Substitutions in a nanobody against an MmcQ/YjbR family protein

The target is an MmcQ/YjbR family DNA-binding protein from a Dehalococcoidia bacterium.

Target sequence: MNEMPPLLERIQAYAAGFEGAWPDNPWDHLDPVYKLANQRIFVFTGRTEDGGATVTVKLGKEAAEEAKLLPFVITAPYIGRHGWVMATVRNEAELDIVLPWIKRSYELVAPQPRSRPRARG

Starting nanobody, numbered sequentially along the chain: QVQLQESGGGLVQPGGSLRLSCAASGSKLRILSMGWYRQVPGKERELVATISISGRINFADSARGRFTISRGNAKNTVYLQMNNLKPEDTAVYYCWSISTGGDVYSTWGQGTQVTVSS

The two are predicted to dock like this:
């Protein structure tokens, strides 16, 4: 018996903690996506048949190419040309890499909170 | 931003048929998947049917054999043909879609009421 929550549950809890995020499950029997205002998705969550936790996030084109150098990361189906990748997370080291990517995806997808101010030093 | 508009709901007798349609609108978006869910008040929203951009179709067991889903690709429209309707099919039917135009969107319609009663 696991003393820590399954990796997928930890990923889902992390995604749910972002301001304005809420779960949506448009593919009944699948794990949720997390979305923001204006219906934008910043992370898809899921699982493989053999127990891996999948995380699909937007990193932007350049960061996505760097991420895909990792063996547990591939081009996201259908949306990879828009800078999305899919990671299959099976251990703590991979989780530590992916959690910041969820935050990055949130930042890229979230609406700008206000007009960009003039630079102040 | 994608908007979904359902139509075709209404009152029908048991054994009757209805055809629901859902039109997606929004500039420069590509629809990856569309479908229908339904909800009876006080219960969880449940899947009815989906159709993907590649034409792959999934049905909930409760809809299989009685319902047909199809997509008008040129119109970004999805149709649900419901035959042999039963009182237990009474619900609000919601259209949903997954679409992309850089960002990826999950969008729900406002819903259309289907009532099956004698």
């Amino acid at each position: 018996m696991n003393e820590m929550p399954p990796l997928l549950e930890r990923i889902q809890a992390y995604a749910a903690g972002f301001e304005g995020a809420w779960p949506d499950n448009p593919w009944d029997h699948l794990d949720p996506v997390y979305k923001l205002a204006n219906q934008r998705i910043f992370v898809f969550t899921g699982r493989t048949e053999d127990g891996g936790a999948t995380v699909t996030v937007k990193l932007g084109k350049e960061a996505a190419e760097e991420a895909k150098l990792l063996p547990f990361v591939i081009t996201a189906p259908y949306i990879g040309r828009h800078g999305w990748v899919m990671a299959t997370v099976r251990n703590e080291a991979e989780l530590d890499i992916v959690l910041p990517w969820i935050k990055r995806s949130y930042e890229l997808v979230a609406p700008q909170p206000r007009s960009r101010p003039r630079a102040r030093g | 931003q994608v908007q979904l508009q359902e139509s075709g709901g209404g009152l029908v007798q048991p054994g009757g048929s209805l055809r629901l349609s859902c039109a997606a609108s929004g500039s420069k978006l590509r629809i990856l998947s569309m479908g229908w869910y339904r909800q009876v008040p006080g219960k969880e929203r449940e899947l009815v049917a989906t159709i993907s951009i590649s034409g792959r179709i999934n049905f909930a067991d409760s809809a299989r054999g009685r319902f047909t889903i199809s997509r008008g690709n040129a119109k970004n429209t999805v149709y649900l043909q419901m035959n042999n309707l039963k009182p237990e099919d009474t619900a609000v039917y919601y259209c949903w879609s997954i679409s992309t135009g850089g960002d990826v969107y999950s969008t729900w319609g406002q819903g259309t009421q289907v009532t099956v009663s004698s």

All structures and binding outcomes here are computer predictions rather than measurements.

Is the Asn58Tyr mutant worth pursuing for binding?

Prediction: No, it is expected to bind worse. Binder Asn58, in CDR2, has no steady contact with the target, and with the larger, aromatic tyrosine there the nanobody cannot be placed with confidence. The contacts do not explain the loss. The starting design remains the parent sequence.

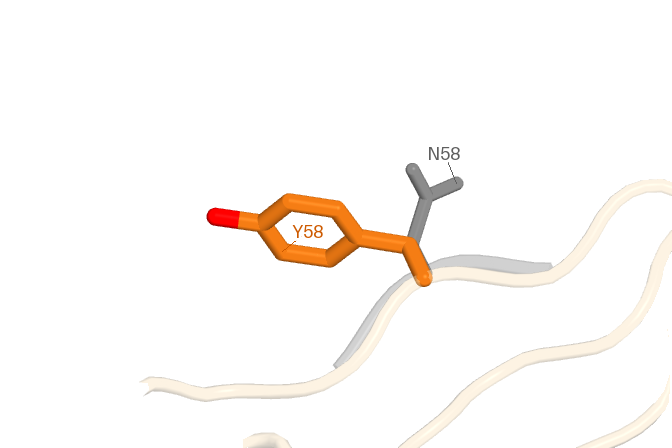
Asn58Tyr laid onto the parent's pose, with the old side chain gray and the new one orange; target residues, blue in other close-ups, are too distant to be drawn. Dashes in these pictures mark polar contacts in a single prediction; the description keeps to bonds found in a majority of the models.

Which direction does affinity for the target move with Ile98Phe + Gly102Asn?

Prediction: Downward, as modelled. Both positions lie in CDR3. In the parent, Ile98 rests against target Trp27, while Gly102 only grazes target Lys58, His82 and Trp84. The mutant has no reliable pose. A phenyl ring may be too bulky beside the tryptophan, but the effects of the two substitutions cannot be separated, and neither is kept.

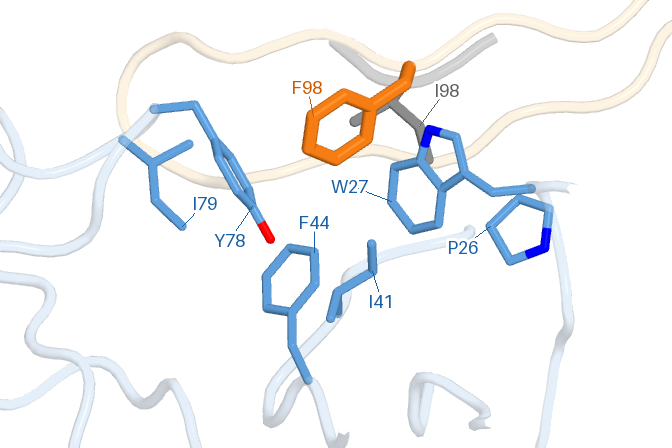
Ile98Phe among target Pro26, Trp27, Ile41, Phe44, Tyr78 and Ile79.

With Gly102Glu + Ser106Asn, is binding to the target tightened or loosened?

Prediction: Loosened, by the look of the model. Gly102 has little contact to lose, but Ser106, also in CDR3, is well connected. It hydrogen-bonds to target Asp24, lies against Lys35 and Ile41, and uses its backbone to bond with Lys35 and the backbone of Gln39. Asparagine's larger polar group may fit this site poorly, although the mutant's placement is too uncertain to show it. The parent sequence stays as it is.

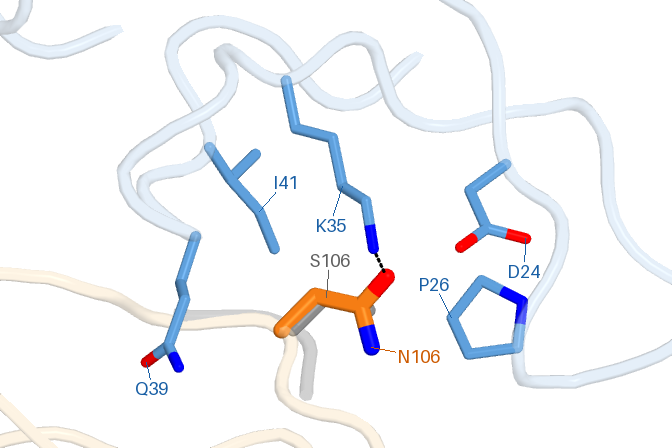
Ser106Asn with target Asp24, Pro26, Lys35, Gln39 and Ile41.

What does Gly102Glu alone do to affinity for the target?

Prediction: It raises the computed affinity. The glycine brushes target Lys58, His82 and Trp84, and the glutamate brushes only His82, so direct contacts do not account for the gain. It may restrain the loop, or its negative charge may suit the neighborhood of target Lys58. Since the previous mutant differs only by Ser106Asn, that substitution appears to be the harmful one of that pair. Gly102Glu joins the parent sequence.

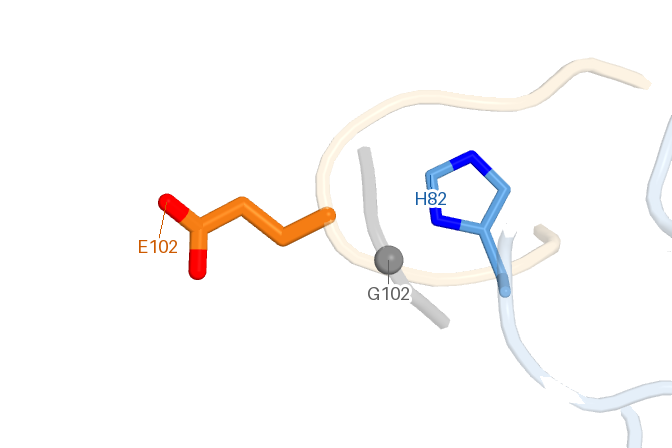
Gly102Glu beside target His82.

What is the effect of Thr50Pro + Gly101Asn on binding?

Prediction: Negative, and the modelled loss is large. Thr50 in CDR2 sits against target Trp27, and Gly101 in CDR3 just reaches target His82. No trustworthy complex emerges for the mutant. Proline lacks a backbone NH and restricts the chain, so it could distort the surface that meets Trp27, though the asparagine may also contribute. Both substitutions are dropped.

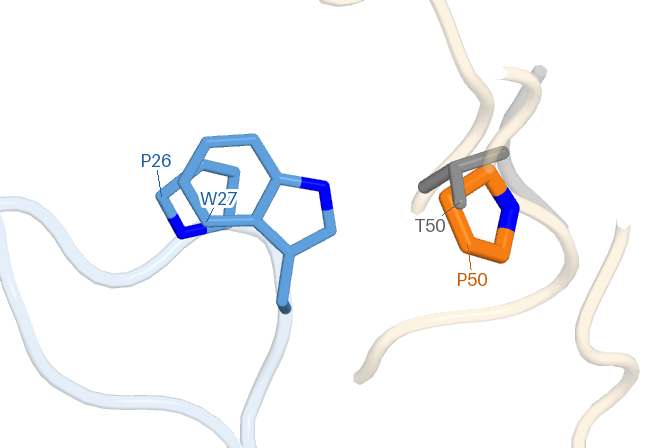
Thr50Pro laid onto the parent's pose, near target Pro26 and Trp27.

Is the Arg30Tyr + Tyr105Ile mutant worth pursuing for binding?

Prediction: No, it is expected to bind far worse. Arg30 in CDR1 lies close to another positive charge, target Arg81, and Tyr105 in CDR3 leans on target Gln39 and Arg40. Removing the like charge seems reasonable, but a branched isoleucine may be a poor replacement for the ring along that polar loop. The mutant's pose is unresolved, leaving the cause open. The parent sequence is unchanged.

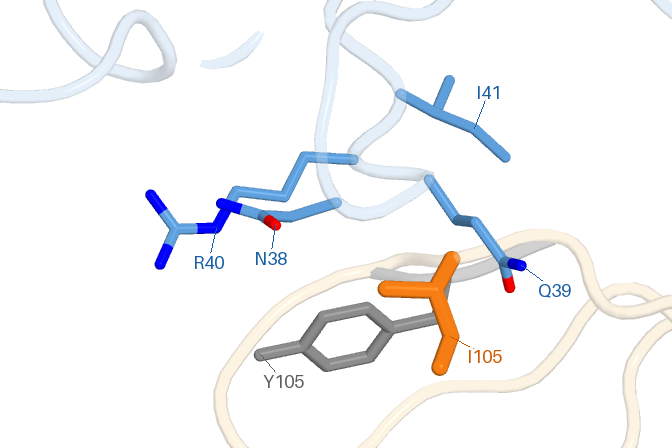
Tyr105Ile alongside target Asn38, Gln39, Arg40 and Ile41.

Which direction does affinity move with Arg30Asp + Ser106Arg?

Prediction: Sharply downward, as computed. Aspartate at binder position 30 could in principle turn repulsion from target Arg81 into attraction. Arginine, however, puts a long, positive side chain where the small Ser106 bonds to target Asp24 and Gln39 and touches Ile41. Crowding or repulsion from nearby target Lys35 is plausible, but there is no dependable structure to check. Neither substitution is carried forward.

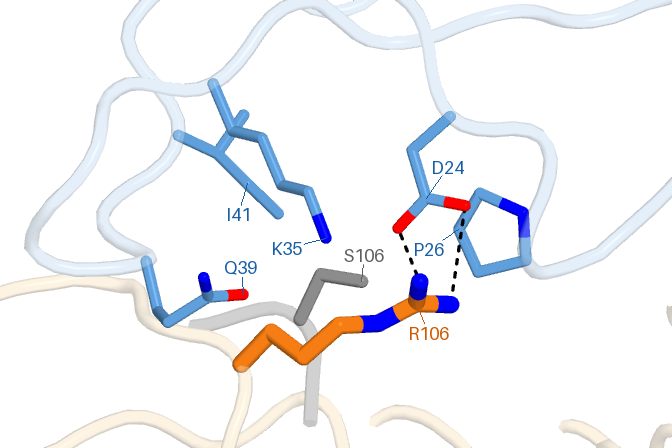
Ser106Arg with target Asp24, Pro26, Lys35, Gln39 and Ile41.

With Arg30Met, is binding tightened or loosened?

Prediction: Seemingly neither, in the model. The neutral methionine removes the like-charge pairing with target Arg81 and makes only glancing contact with that residue and target Tyr78. This suggests that the repulsion costs little, or that arginine offers something that offsets it. The parent sequence keeps Arg30.

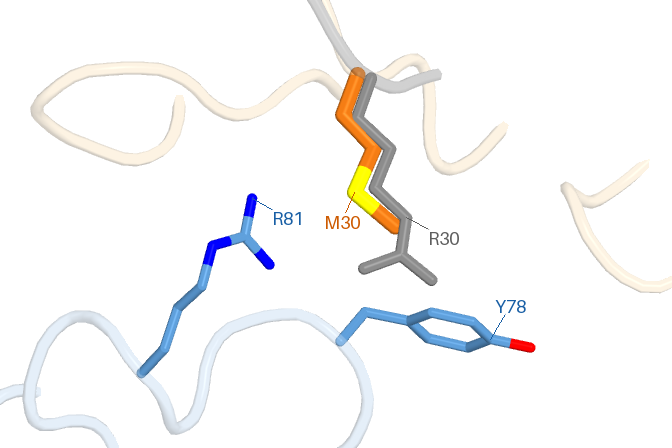
Arg30Met near target Tyr78 and Arg81.

What does Ile98Val + Asp103Glu do to affinity for the target?

Prediction: It leaves the expected affinity about the same. In the current parent, Ile98 touches target Trp27, Ile41 and Phe44, whereas the shorter valine retains only Phe44. Further along CDR3, glutamate does what Asp103 does, lying against target Arg40 and forming a salt bridge with target Lys58. These conservative substitutions seem tolerated together, but they are not adopted.

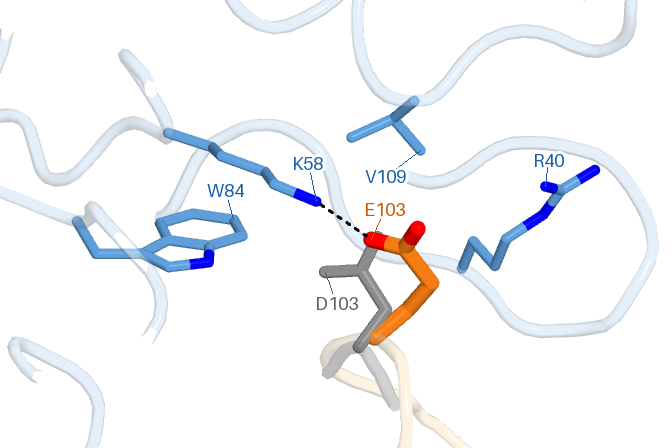
Asp103Glu among target Arg40, Lys58, Trp84 and Val109.

What is the effect of Ser33Asn + Asp103Leu on binding?

Prediction: Negative, by a wide computed margin. Ser33 in CDR1 makes faint contact with target Trp27. Asp103 rests on target Arg40 and has a salt bridge to Lys58 that leucine cannot form. The mutant finds no convincing pose. Leucine may give up the charge pair without enough packing in return, or asparagine may be unsuited to the spot beside Trp27. The parent sequence stands.

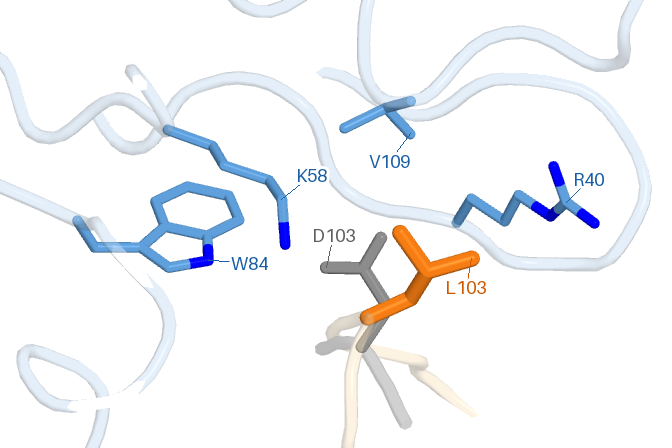
Asp103Leu among target Arg40, Lys58, Trp84 and Val109.

Is the Arg30His + Ile53Glu + Tyr105His mutant worth pursuing for binding?

Prediction: No, its predicted binding is much weaker. All three CDRs change: Arg30 sits near target Arg81, Ile53 lies on target Tyr78, and Tyr105 meets target Gln39 and Arg40. Replacing a hydrophobic contact on the Tyr78 ring with a charged group could be costly. With simultaneous changes and an uncertain complex, no single substitution can be blamed, and all are set aside.

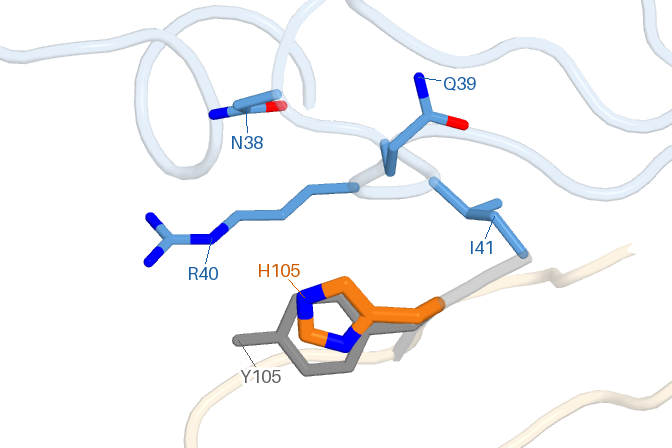
Tyr105His alongside target Asn38, Gln39, Arg40 and Ile41.

Which direction does affinity move with Gly101Thr + Asp103Phe?

Prediction: Upward, as modelled. Phe103 gives up the salt bridge but keeps the contact with target Arg40 and packs against target Lys58 and the helix residue Val109. Arginine and lysine have long hydrocarbon stems, which together with valine may make a good seat for a broad ring. Where Gly101 only skims target His82, Thr101 forms a backbone hydrogen bond to it.

Elsewhere in CDR3, Glu102 gains a backbone hydrogen bond to target Lys58, and Ile98 loses touch with target Phe44. Either substitution could drive the improvement, but the salt bridge is evidently dispensable in this setting. Both enter the parent sequence.

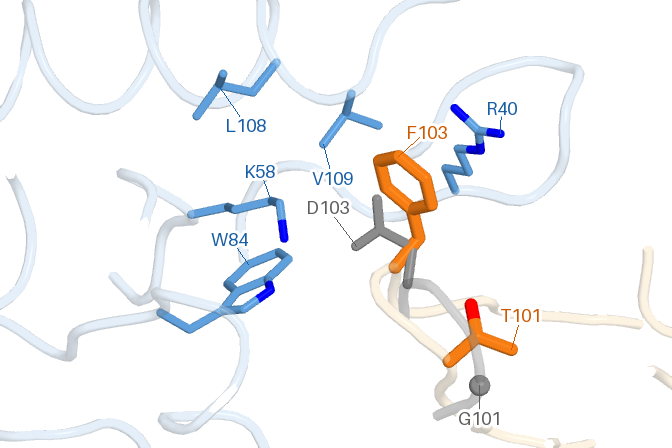
Gly101Thr + Asp103Phe with target Arg40, Lys58, Trp84, Leu108 and Val109.

With Ser99Thr + Ser106Leu, is binding tightened or loosened?

Prediction: Tightened, going by the computed result. CDR3 position 99 has no lasting target contact as serine or threonine. Leu106 loses the serine's hydrogen bond to target Asp24, keeps the backbone bonds to target Lys35 and Gln39, and nestles against target Asp24, Pro26, Lys35 and Ile41. In the binder framework, Leu47 picks up contact with target Asp28, and Trp108 with target Pro26.

Alongside the asparagine and arginine mutants, this suggests that position 106 has room for a larger side chain if it is nonpolar, although a contribution from Thr99 cannot be excluded. Both substitutions are kept.

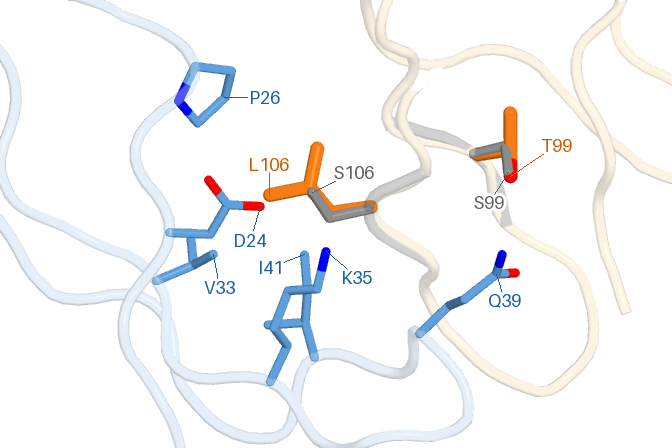
Ser99Thr + Ser106Leu with target Asp24, Pro26, Val33, Lys35, Gln39 and Ile41.

What does Arg30Glu + Trp96Met + Thr101Val do to affinity for the target?

Prediction: It greatly lowers the modelled affinity. Glu30 gains a salt bridge with target Arg81 but loses the hydrogen bond that Arg30 makes, in this parent, to the backbone of target Tyr78. Val101 preserves the backbone bond to target His82. In CDR3, Trp96 covers both target Pro26 and Trp27, while methionine reaches only Pro26, and binder Trp108 also loses its contact with that proline.

Thinner packing on this target loop is a likely cause, though Trp96Met is not tested alone. The new salt bridge does not rescue the combination, and the parent sequence is retained.

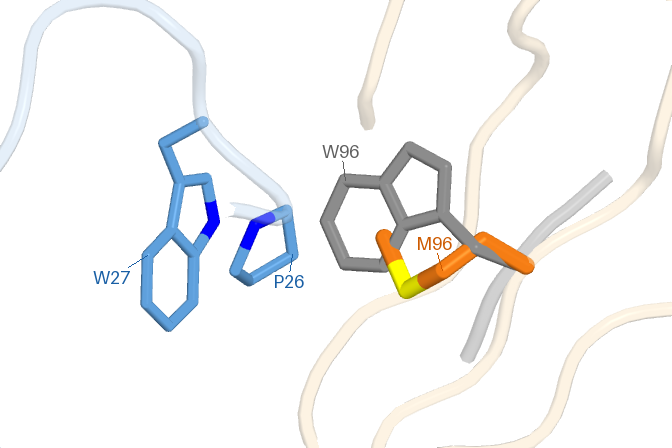
Trp96Met against target Pro26 and Trp27.

What is the effect of Ser33Asp + Ser54Asp + Asn58Tyr on binding?

Prediction: Positive, as computed. Ser33 scarcely meets target Trp27, whereas Asp33 hydrogen-bonds to it, and a carboxylate is a natural acceptor for a tryptophan NH. In CDR2, position 54 only brushes target Tyr78 before and after, and position 58 has no steady contact either way. The new bond is the most visible explanation, but it is not isolated. All three substitutions join the parent sequence, including Asn58Tyr, which is unfavorable alone in the starting design.

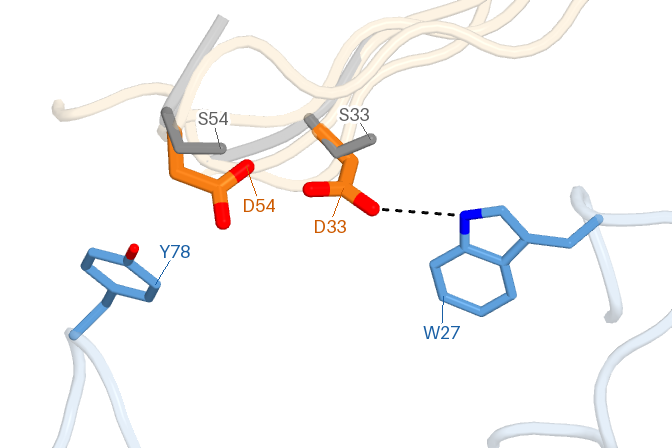
Ser33Asp + Ser54Asp with target Trp27 and Tyr78.

Is the Tyr105Thr mutant worth pursuing for binding?

Prediction: Not for binding, which is expected to be about unchanged. Threonine lies against target Gln39 and Arg40 as tyrosine does, and binder Tyr58 gains a contact with target His29. The aromatic ring at 105 therefore seems unnecessary, with a small polar residue serving about as well on this loop. The parent sequence keeps Tyr105.

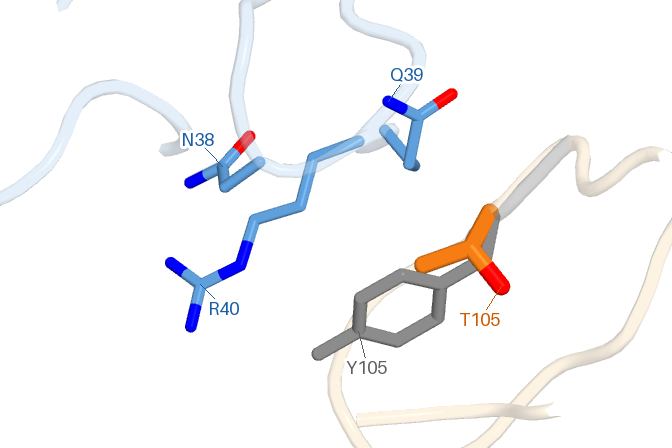
Tyr105Thr alongside target Asn38, Gln39 and Arg40.

The best design overall carries Ser33Asp + Ser54Asp + Asn58Tyr + Ser99Thr + Gly101Thr + Gly102Glu + Asp103Phe + Ser106Leu. It is predicted to bind far better than the starting nanobody, and its interface is modelled with confidence.

Final sequence: QVQLQESGGGLVQPGGSLRLSCAASGSKLRILDMGWYRQVPGKERELVATISIDGRIYFADSARGRFTISRGNAKNTVYLQMNNLKPEDTAVYYCWSITTTEFVYLTWGQGTQVTVSS

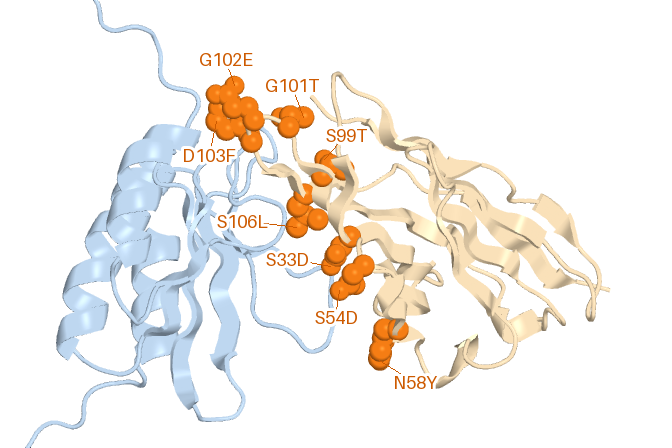
The whole final complex, with the target pale blue, the binder pale orange and the side chains that differ from the start as orange spheres.

The predictions favor a binder whose CDR3 combines backbone hydrogen bonds with nonpolar packing. The backbones of binder residues 101, 102, 104 and 106 bond to target His82, Lys58, Ile41, and Lys35 and Gln39, respectively. The preferred designs have an aromatic ring at 103 against target Arg40, Lys58 and Val109, and leucine at 106 between target Pro26 and Ile41. Binder Val104, never varied, meets target Phe44, Ile79 and Trp84. Glutamate at 102 is the only substitution that helps when tested alone, and position 105 accepts tyrosine or threonine.

They also favor enclosing the target loop from Pro26 to Asp28 with binder Tyr37, Leu47, Trp96, Ile98 and Trp108, with aspartate at 33 bonding to target Trp27. Binder Ile53 supplies a hydrophobic partner for target Tyr78.

The predictions argue against asparagine at binder position 106. On the weaker evidence of combined substitutions, they also discourage arginine at 106, proline at 50, glutamate at 53, methionine at 96, phenylalanine at 98, isoleucine or histidine at 105, and Ser33Asn + Asp103Leu. No mutant that removes the positive charge at binder position 30 improves predicted binding, so close packing and a preserved backbone bond network look like better guides for this target than charge pairing alone.